# Fitting a nanobody to a COX assembly mitochondrial protein

A phenylalanine at the start of a helix, with two more close by, marks this site on the target, a COX assembly mitochondrial protein from Protostomia. The binder is a nanobody (VHH). All structures and binding effects here are inferred by computation, not observed in experiments.

Target sequence: MTESANTSKYADTTKGPLGLGDPNDTSLRKVELNVKIPQKMRDKARTEKCVELVKAFEECVRNNKFLFFMNCRAENKLMQECQGKWWNDEEFRKECTKEYLEERAEYRRTGITVIPNKLHR

Starting nanobody: EVQLVESGGRLVRTGGSLRLSCAASGSTSSIYAMGWFRQAPGKEREVVALIIVSSGDTWHADFVKGRFTISRDNAKNTVYLQMNSLKPEDTAVYYCAALDKRTWREYWGQGTQVTVSS

A model of the two together, with the target as the first chain:
Amino acid sequence: MTESANTSKYADTTKGPLGLGDPNDTSLRKVELNVKIPQKMRDKARTEKCVELVKAFEECVRNNKFLFFMNCRAENKLMQECQGKWWNDEEFRKECTKEYLEERAEYRRTGITVIPNKLHR
Amino acid sequence: EVQLVESGGRLVRTGGSLRLSCAASGSTSSIYAMGWFRQAPGKEREVVALIIVSSGDTWHADFVKGRFTISRDNAKNTVYLQMNSLKPEDTAVYYCAALDKRTWREYWGQGTQVTVSS
């Protein structure tokens, strides 16, 4: 059955090729500004900008079993300082915002969300 | 994110017993370890006991050896601290903490007051 040319009540509430939103829209909702983009910033700082310091802390935890809390404070501090640096970096925030919008646009065009490997580690 | 809520702190007499509870909620499936810490007025916070979630292995600081026992109820995501033979020097705010292995973030509860009278 072909899709009808007749308008239904749902047709005027949808935008974009799959009804998922306009891929070319660059506006941001409050949840995107206050939750989704900050989550992307934290994830990218951890997996791309501070990767060696995160790995160092992780290795310290593995090697110290019960004593990791006392013995890994230096590694934890270095990791947290690096993440804090990127959290406060305006150009990094702009980069993450741009990437978020590109991912959202791709989702709106295809209906497909890529799940990053780092969310499954 | 993980939320931790401690309960059970109160006034007890020297030699008494008390059980603290820490309920974890939120994204708890990747918690690597949980533990109890304490801080007395004017002193540094110190680790009391730890438990590794995956293995159930526990550790206790020497100053509570034989008196305190950490345990976990896997079904309820709740960690306990059984405190026996309490002494006035055990008076402190007791904090629950968790370490998440996916992000390596540390989460802390707001604490529960334990007071041991002479």

Numbering runs sequentially along each chain and follows no antibody scheme. At the start, the target's Phe68 meets the binder's Tyr32 and Ala33 in CDR1 and Leu99 in CDR3. Target Phe66 lies against CDR2, and target Phe69 against the framework's Phe37 and Trp108.

Each step makes one or two swaps in the parent, the best design so far, and is judged against it. Swapped residues always belong to the binder.

## Step 1. Trp104Ile

What happens when Trp104Ile puts a smaller, branched side chain into CDR3?

Prediction: The variant binds much more weakly, and the parent stays. Trp104 rests against the target's Phe57, Glu58 and Met79, whereas the isoleucine variant cannot be placed reliably. Hydrophobic character alone is probably no substitute for the broad indole ring.

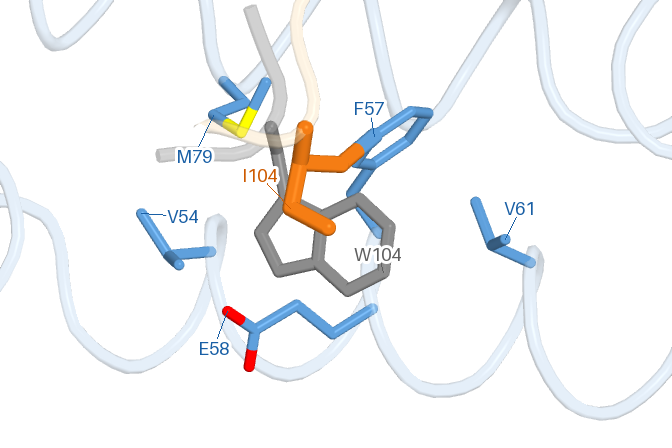
Trp104Ile, with the old side chain in gray, the new one in orange, and target residues including Phe57, Glu58 and Met79 in blue. Throughout, dashed lines are the polar contacts of just the one model drawn; the text counts only contacts that most of the models share.

## Step 2. Leu50Trp + Glu106Tyr

How does the design fare when Leu50Trp + Glu106Tyr adds aromatic rings to CDR2 and CDR3?

Prediction: It binds more tightly, and both swaps enter the parent. Leu50 only grazes target Phe66, while Trp50 lies against Phe68. Position 106 trades a salt bridge with target Arg73 for packing against Phe57, Phe68, Phe69 and Asn76. Elsewhere, binder Leu99 reaches target Val61, and binder Tyr32 leaves Phe68.

Rings plausibly suit this phenylalanine cluster because they bury its broad nonpolar faces, though this step cannot divide the credit.

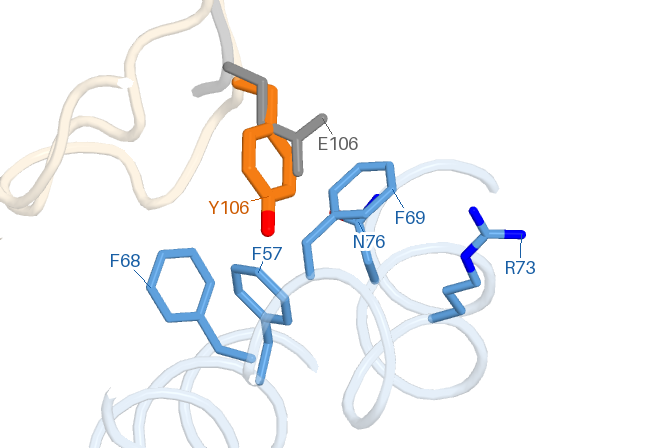
Glu106Tyr among target Phe57, Phe68, Phe69, Arg73 and Asn76.

## Step 3. Arg102Trp

What follows when Arg102Trp exchanges a CDR3 charge for an aromatic ring?

Prediction: Affinity falls steeply, so the swap is dropped. Although close to the like charge of target Arg46, Arg102 makes a backbone hydrogen bond with it and a salt bridge with target Asp43. The tryptophan variant has no dependable modelled pose, perhaps because a bulky neutral ring cannot replace that ion pair.

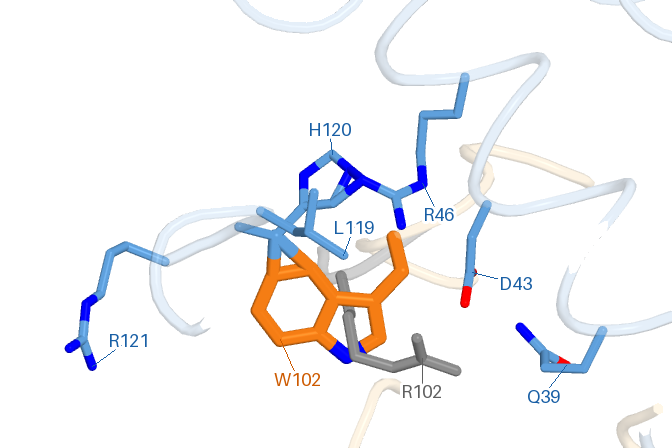
Arg102Trp near target Gln39, Asp43 and Arg46.

## Step 4. Leu99Tyr + Arg105Glu

What does Leu99Tyr + Arg105Glu, an added ring and a reversed charge, do in CDR3?

Prediction: A large loss follows, and neither swap is kept. Leu99 nestles among target Phe57, Val61 and Phe68, while Arg105 sits near the similarly charged target Arg42. Glutamate might be expected to ease that repulsion, yet no convincing complex emerges. Tyrosine may crowd its neighbours, but either swap could be responsible.

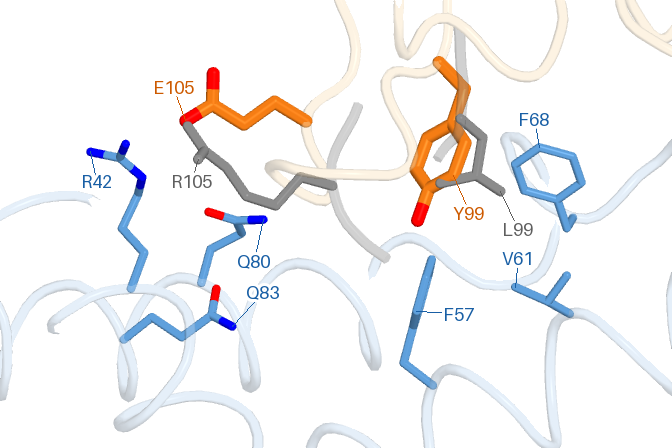
Leu99Tyr + Arg105Glu with target Arg42, Phe57, Val61 and Phe68.

## Step 5. Trp59Leu

How does Trp59Leu, which shrinks a CDR2 side chain, affect binding?

Prediction: The design binds more weakly, so Trp59 remains. Tryptophan spans Phe66 and Leu67 in a target loop, and leucine reaches only Phe66. The smaller side chain probably covers less of this nonpolar surface.

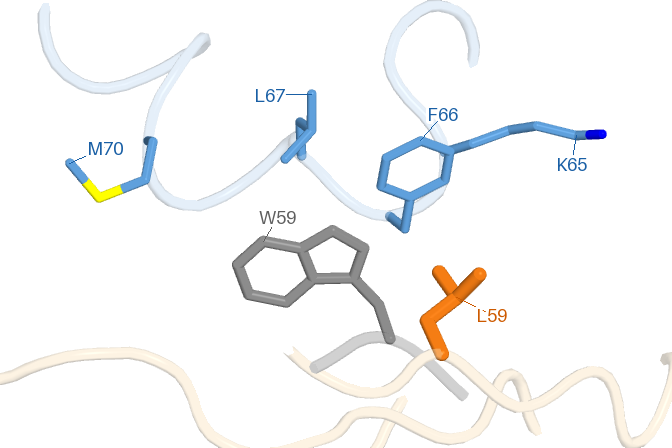
Trp59Leu beside target Lys65, Phe66, Leu67 and Met70.

## Step 6. Trp59Phe + Leu99Trp

What if Trp59Phe + Leu99Trp trims a ring in CDR2 while enlarging a CDR3 residue?

Prediction: Affinity falls sharply, and the parent stands. In the parent, Trp59 covers target Phe66 and Leu67, and Leu99 meets Phe57, Val61 and Phe68. The variant's placement is too uncertain to assign contacts. Crowding at position 99 would fit step 4 as well, but neither step tests that position alone.

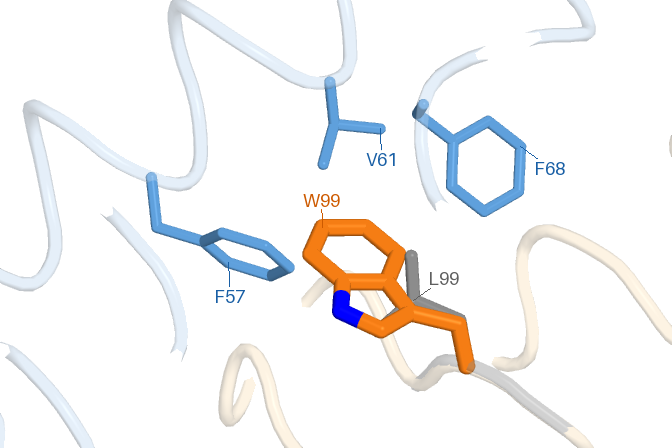
Leu99Trp laid onto the parent's pose, with target Phe57, Val61 and Phe68.

## Step 7. Arg102Gln + Trp104Lys

What comes of moving a positive charge along CDR3 with Arg102Gln + Trp104Lys?

Prediction: The variant binds far more weakly and is set aside. Glutamine lacks the charge that pairs Arg102 with target Asp43. Lysine removes the ring that lies against target Phe57, Glu58, Val61 and Arg62 and hydrogen bonds to Glu58. No reliable pose is found, and steps 1 and 3 suggest that both swaps could contribute.

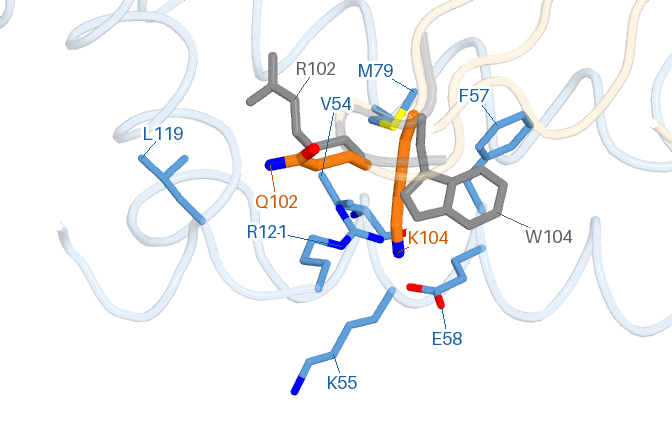
Arg102Gln + Trp104Lys laid onto the parent's pose, with target Phe57, Glu58, Met79 and Arg121.

## Step 8. Tyr106Glu

What happens when Tyr106Glu restores the original CDR3 glutamate while Trp50 stays?

Prediction: The loss is large, so Tyr106 is retained. Glutamate regains the salt bridge with target Arg73, hydrogen bonds to Asn76 and Gln80, and still touches Phe69, but gives up Phe57 and Phe68. Binder Thr103 gains contacts with target Arg42 and Gln83. Meanwhile, binder Tyr32 and Leu99 lose target Val61, and binder Ala33 loses Phe68.

This reversal isolates the value of Tyr106. Covering the aromatic cluster appears to be worth more than the new polar bonds, which must compete with water.

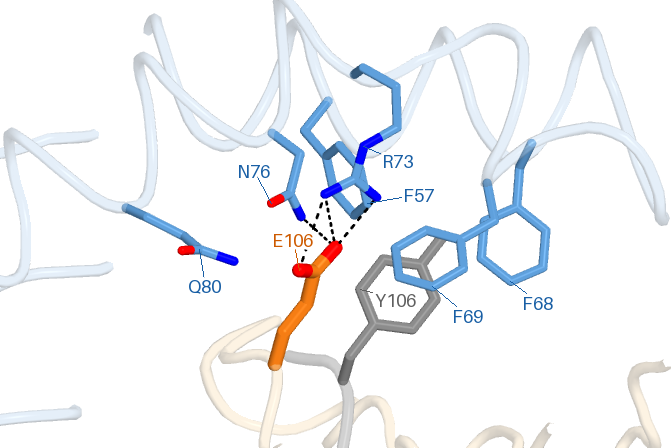
Tyr106Glu with target Phe57, Phe68, Phe69, Arg73, Asn76 and Gln80.

## Step 9. Leu99Met + Arg105Gln

How does CDR3 respond to Leu99Met + Arg105Gln, which introduces two flexible, neutral side chains?

Prediction: Affinity falls a long way, and both swaps are discarded. Methionine replaces the branched leucine beside target Phe57, Val61 and Phe68, and glutamine removes the like charge near target Arg42. These changes look mild, yet the variant cannot be positioned with confidence. The parent's contacts do not explain so large an effect.

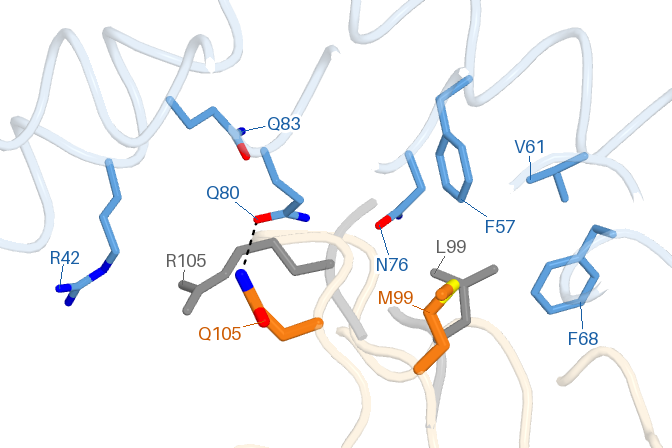
Leu99Met + Arg105Gln near target Arg42, Phe57, Val61 and Phe68.

## Step 10. Trp50Tyr + Tyr106Glu

What results when Trp50Tyr + Tyr106Glu pairs a smaller CDR2 ring with an acidic CDR3 residue?

Prediction: The design binds much more weakly, leaving the parent unchanged. Both original rings touch target Phe68, and Tyr106 also meets Phe57, Phe69 and Asn76. The variant yields no trustworthy complex. Since Tyr106Glu alone brings a large predicted loss, the effect of tyrosine at position 50 remains unknown.

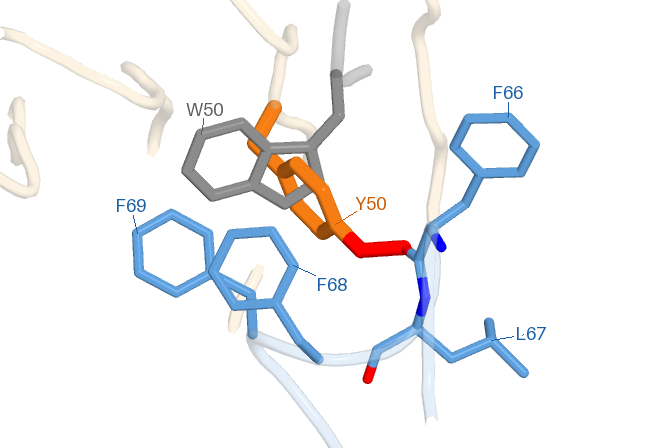
Trp50Tyr beside target Phe66, Leu67, Phe68 and Phe69.

## Step 11. Ile52Trp

What does the extra bulk of Ile52Trp do in CDR2?

Prediction: It brings a large loss, and Ile52 stays. Isoleucine touches target Phe66, and tryptophan extends to Lys65 and Phe68 as well. However, binder Leu99 loses target Phe57 and Val61, while binder Tyr32 takes over from Ala33 against Phe68. The larger ring may gain its local contacts by unseating CDR3.

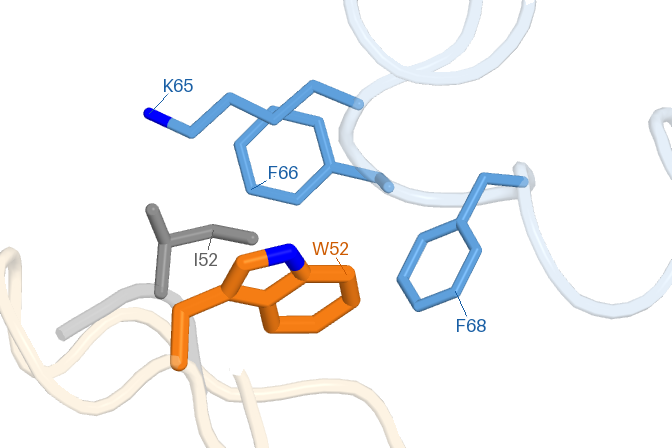
Ile52Trp with target Lys65, Phe66 and Phe68.

## Step 12. Asp57Ala + Trp104Glu

What if Asp57Ala + Trp104Glu removes an acid from CDR2 and adds one to CDR3?

Prediction: Affinity falls steeply, and the pair is dropped. Asp57 forms a salt bridge with target Lys65 and touches Phe66, and alanine cannot supply that charge. Glutamate at 104 would put a negative charge where the indole hydrogen bonds to target Glu58. Either change could hurt, and there is no credible pose to help distinguish them.

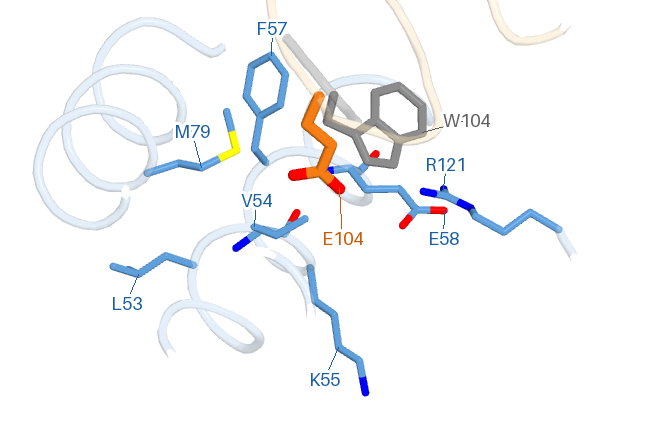
Trp104Glu laid onto the parent's pose, with target Val54, Phe57, Glu58 and Met79.

## Step 13. Trp104Gly

How does the design fare when Trp104Gly removes this CDR3 side chain altogether?

Prediction: It binds far more weakly, so the parent is kept. Glycine offers nothing to replace the ring's packing against target Phe57, Glu58, Val61 and Arg62, and it may also loosen the loop. No well-defined complex is obtained.

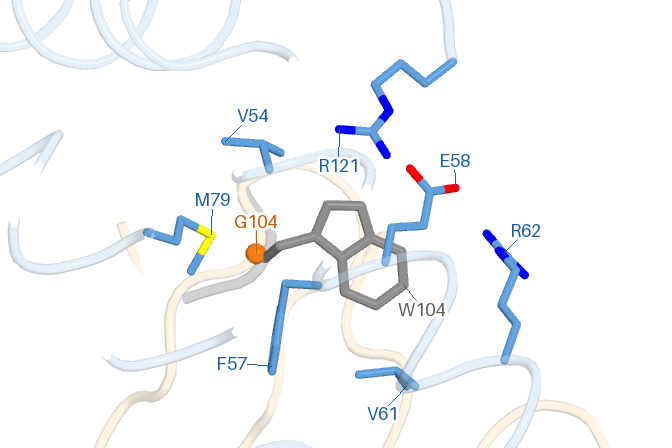
Trp104Gly laid onto the parent's pose, with target Phe57, Glu58, Val61 and Arg62.

## Step 14. Thr58Phe

What follows when Thr58Phe replaces a small polar CDR2 residue with an aromatic one?

Prediction: Affinity rises, and Phe58 joins the parent. Threonine and phenylalanine alike only brush target Phe66, and binder Ala33 loses its contact with target Phe68. These contacts do not explain the predicted gain, although an indirect effect on the shape of CDR2 is possible.

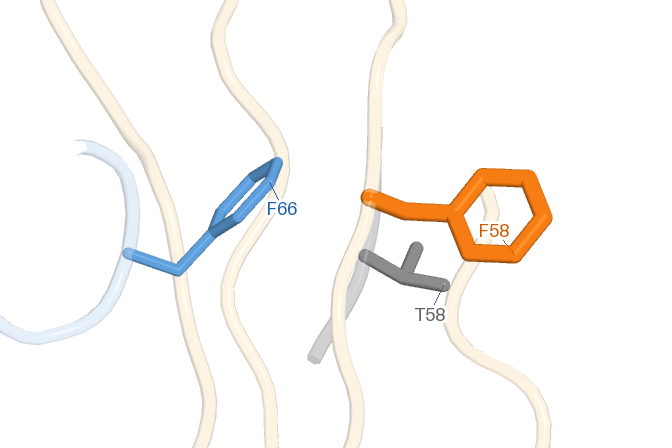
Thr58Phe near target Phe66.

## Step 15. Trp59Arg

What happens when Trp59Arg brings a positive charge into CDR2?

Prediction: A large loss results, and the swap is not kept. In this parent, Trp59 lies against target Phe66, whereas arginine merely skims Leu67. Binder Arg102 also loses its salt bridge with target Asp43, and binder Trp108 leaves Phe69. New contacts from binder Ala33 to target Phe68 and binder Thr103 to target Arg46 apparently cannot compensate. A charged group probably suits this nonpolar part of the loop poorly.

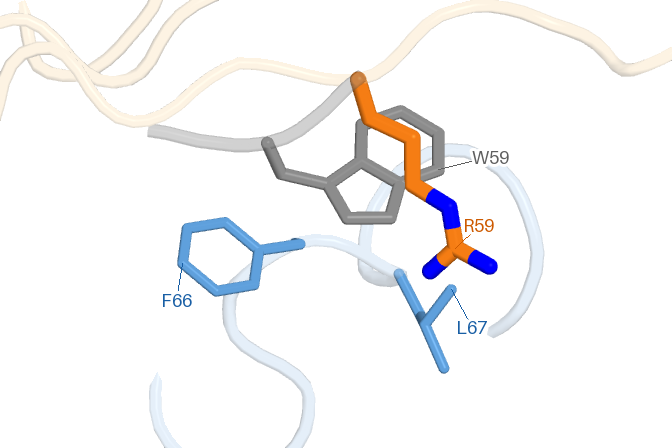
Trp59Arg beside target Phe66 and Leu67.

## Step 16. Trp104Asn

What does Trp104Asn, which installs a short amide, do in CDR3?

Prediction: The variant binds much more weakly, and Trp104 remains. The indole now spans target Val54, Phe57, Glu58, Val61, Arg62 and Met79, with a hydrogen bond to Glu58. Asparagine can also donate hydrogen bonds but probably lacks the necessary reach and surface, and the variant finds no reliable placement.

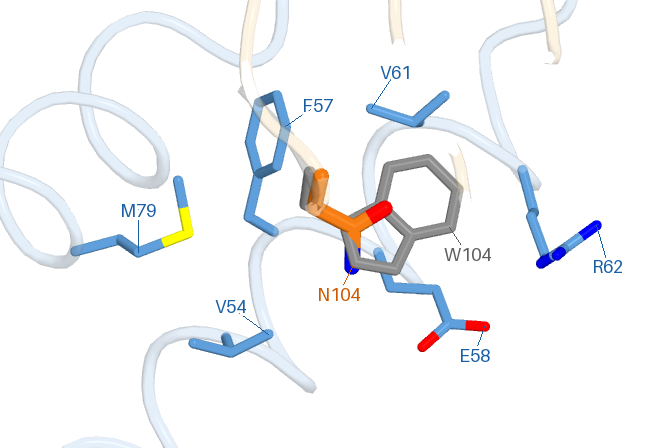
Trp104Asn laid onto the parent's pose, with target Val54, Phe57, Glu58, Val61, Arg62 and Met79.

## Step 17. Trp59Leu

How does Trp59Leu behave with Phe58 now beside it in CDR2?

Prediction: Affinity falls sharply, a larger loss than in step 5, and the parent holds. Both side chains touch target Phe66, and the variant adds contacts from binder Tyr32 and Ala33 to target Phe68. The contacts alone do not account for the loss, though leucine may cover Phe66 less fully than a flat ring does.

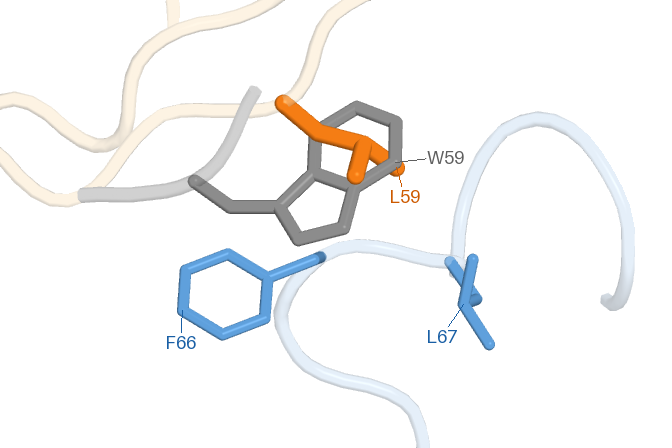
Trp59Leu with target Phe66 and Leu67.

## The resulting design

The best design comes from step 14 and carries Leu50Trp + Thr58Phe + Glu106Tyr. It is predicted to bind much more tightly than the starting nanobody, with moderate confidence in the modelled interface.

Final sequence: EVQLVESGGRLVRTGGSLRLSCAASGSTSSIYAMGWFRQAPGKEREVVAWIIVSSGDFWHADFVKGRFTISRDNAKNTVYLQMNSLKPEDTAVYYCAALDKRTWRYYWGQGTQVTVSS

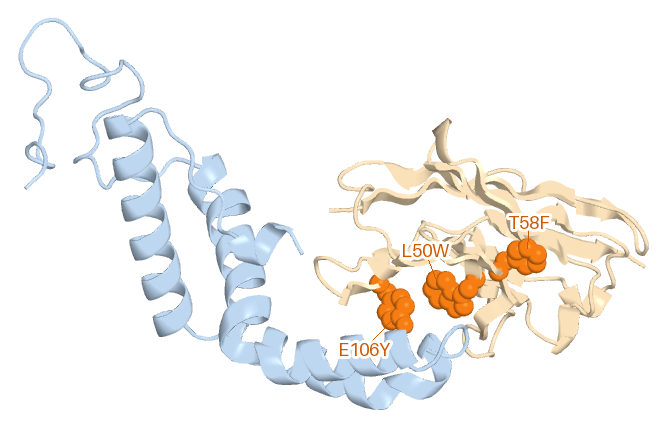
The whole final complex, with the target in pale blue, the binder in pale orange, and side chains that differ from the start as orange spheres.

## What this target wants from a binder

The predictions favor aromatic cover for the target's phenylalanines. The clearest case is binder Tyr106, which lies against target Phe57, Phe68 and Phe69 and is preferred to a salt-bridging glutamate. At binder position 59, facing target Phe66, tryptophan is favored over leucine or arginine. Binder Trp50 meets target Phe68, although its own benefit is unproven, and binder Phe58 helps without a clear contact. The framework's Phe37 and Trp108 cover target Phe69 but are untested.

Along the target's helices, the predictions favor Trp104 in CDR3, which combines a broad ring with a hydrogen bond to target Glu58. They also favor keeping binder Arg102 opposite target Asp43. Leucine at binder position 99 and arginine at 105 are the cautious choices, since both are changed only in paired swaps.

The changes to avoid, on these predictions, are smaller or charged residues at 104, tryptophan at 52 or 102, and trading aromatic packing for charge at 59 or 106.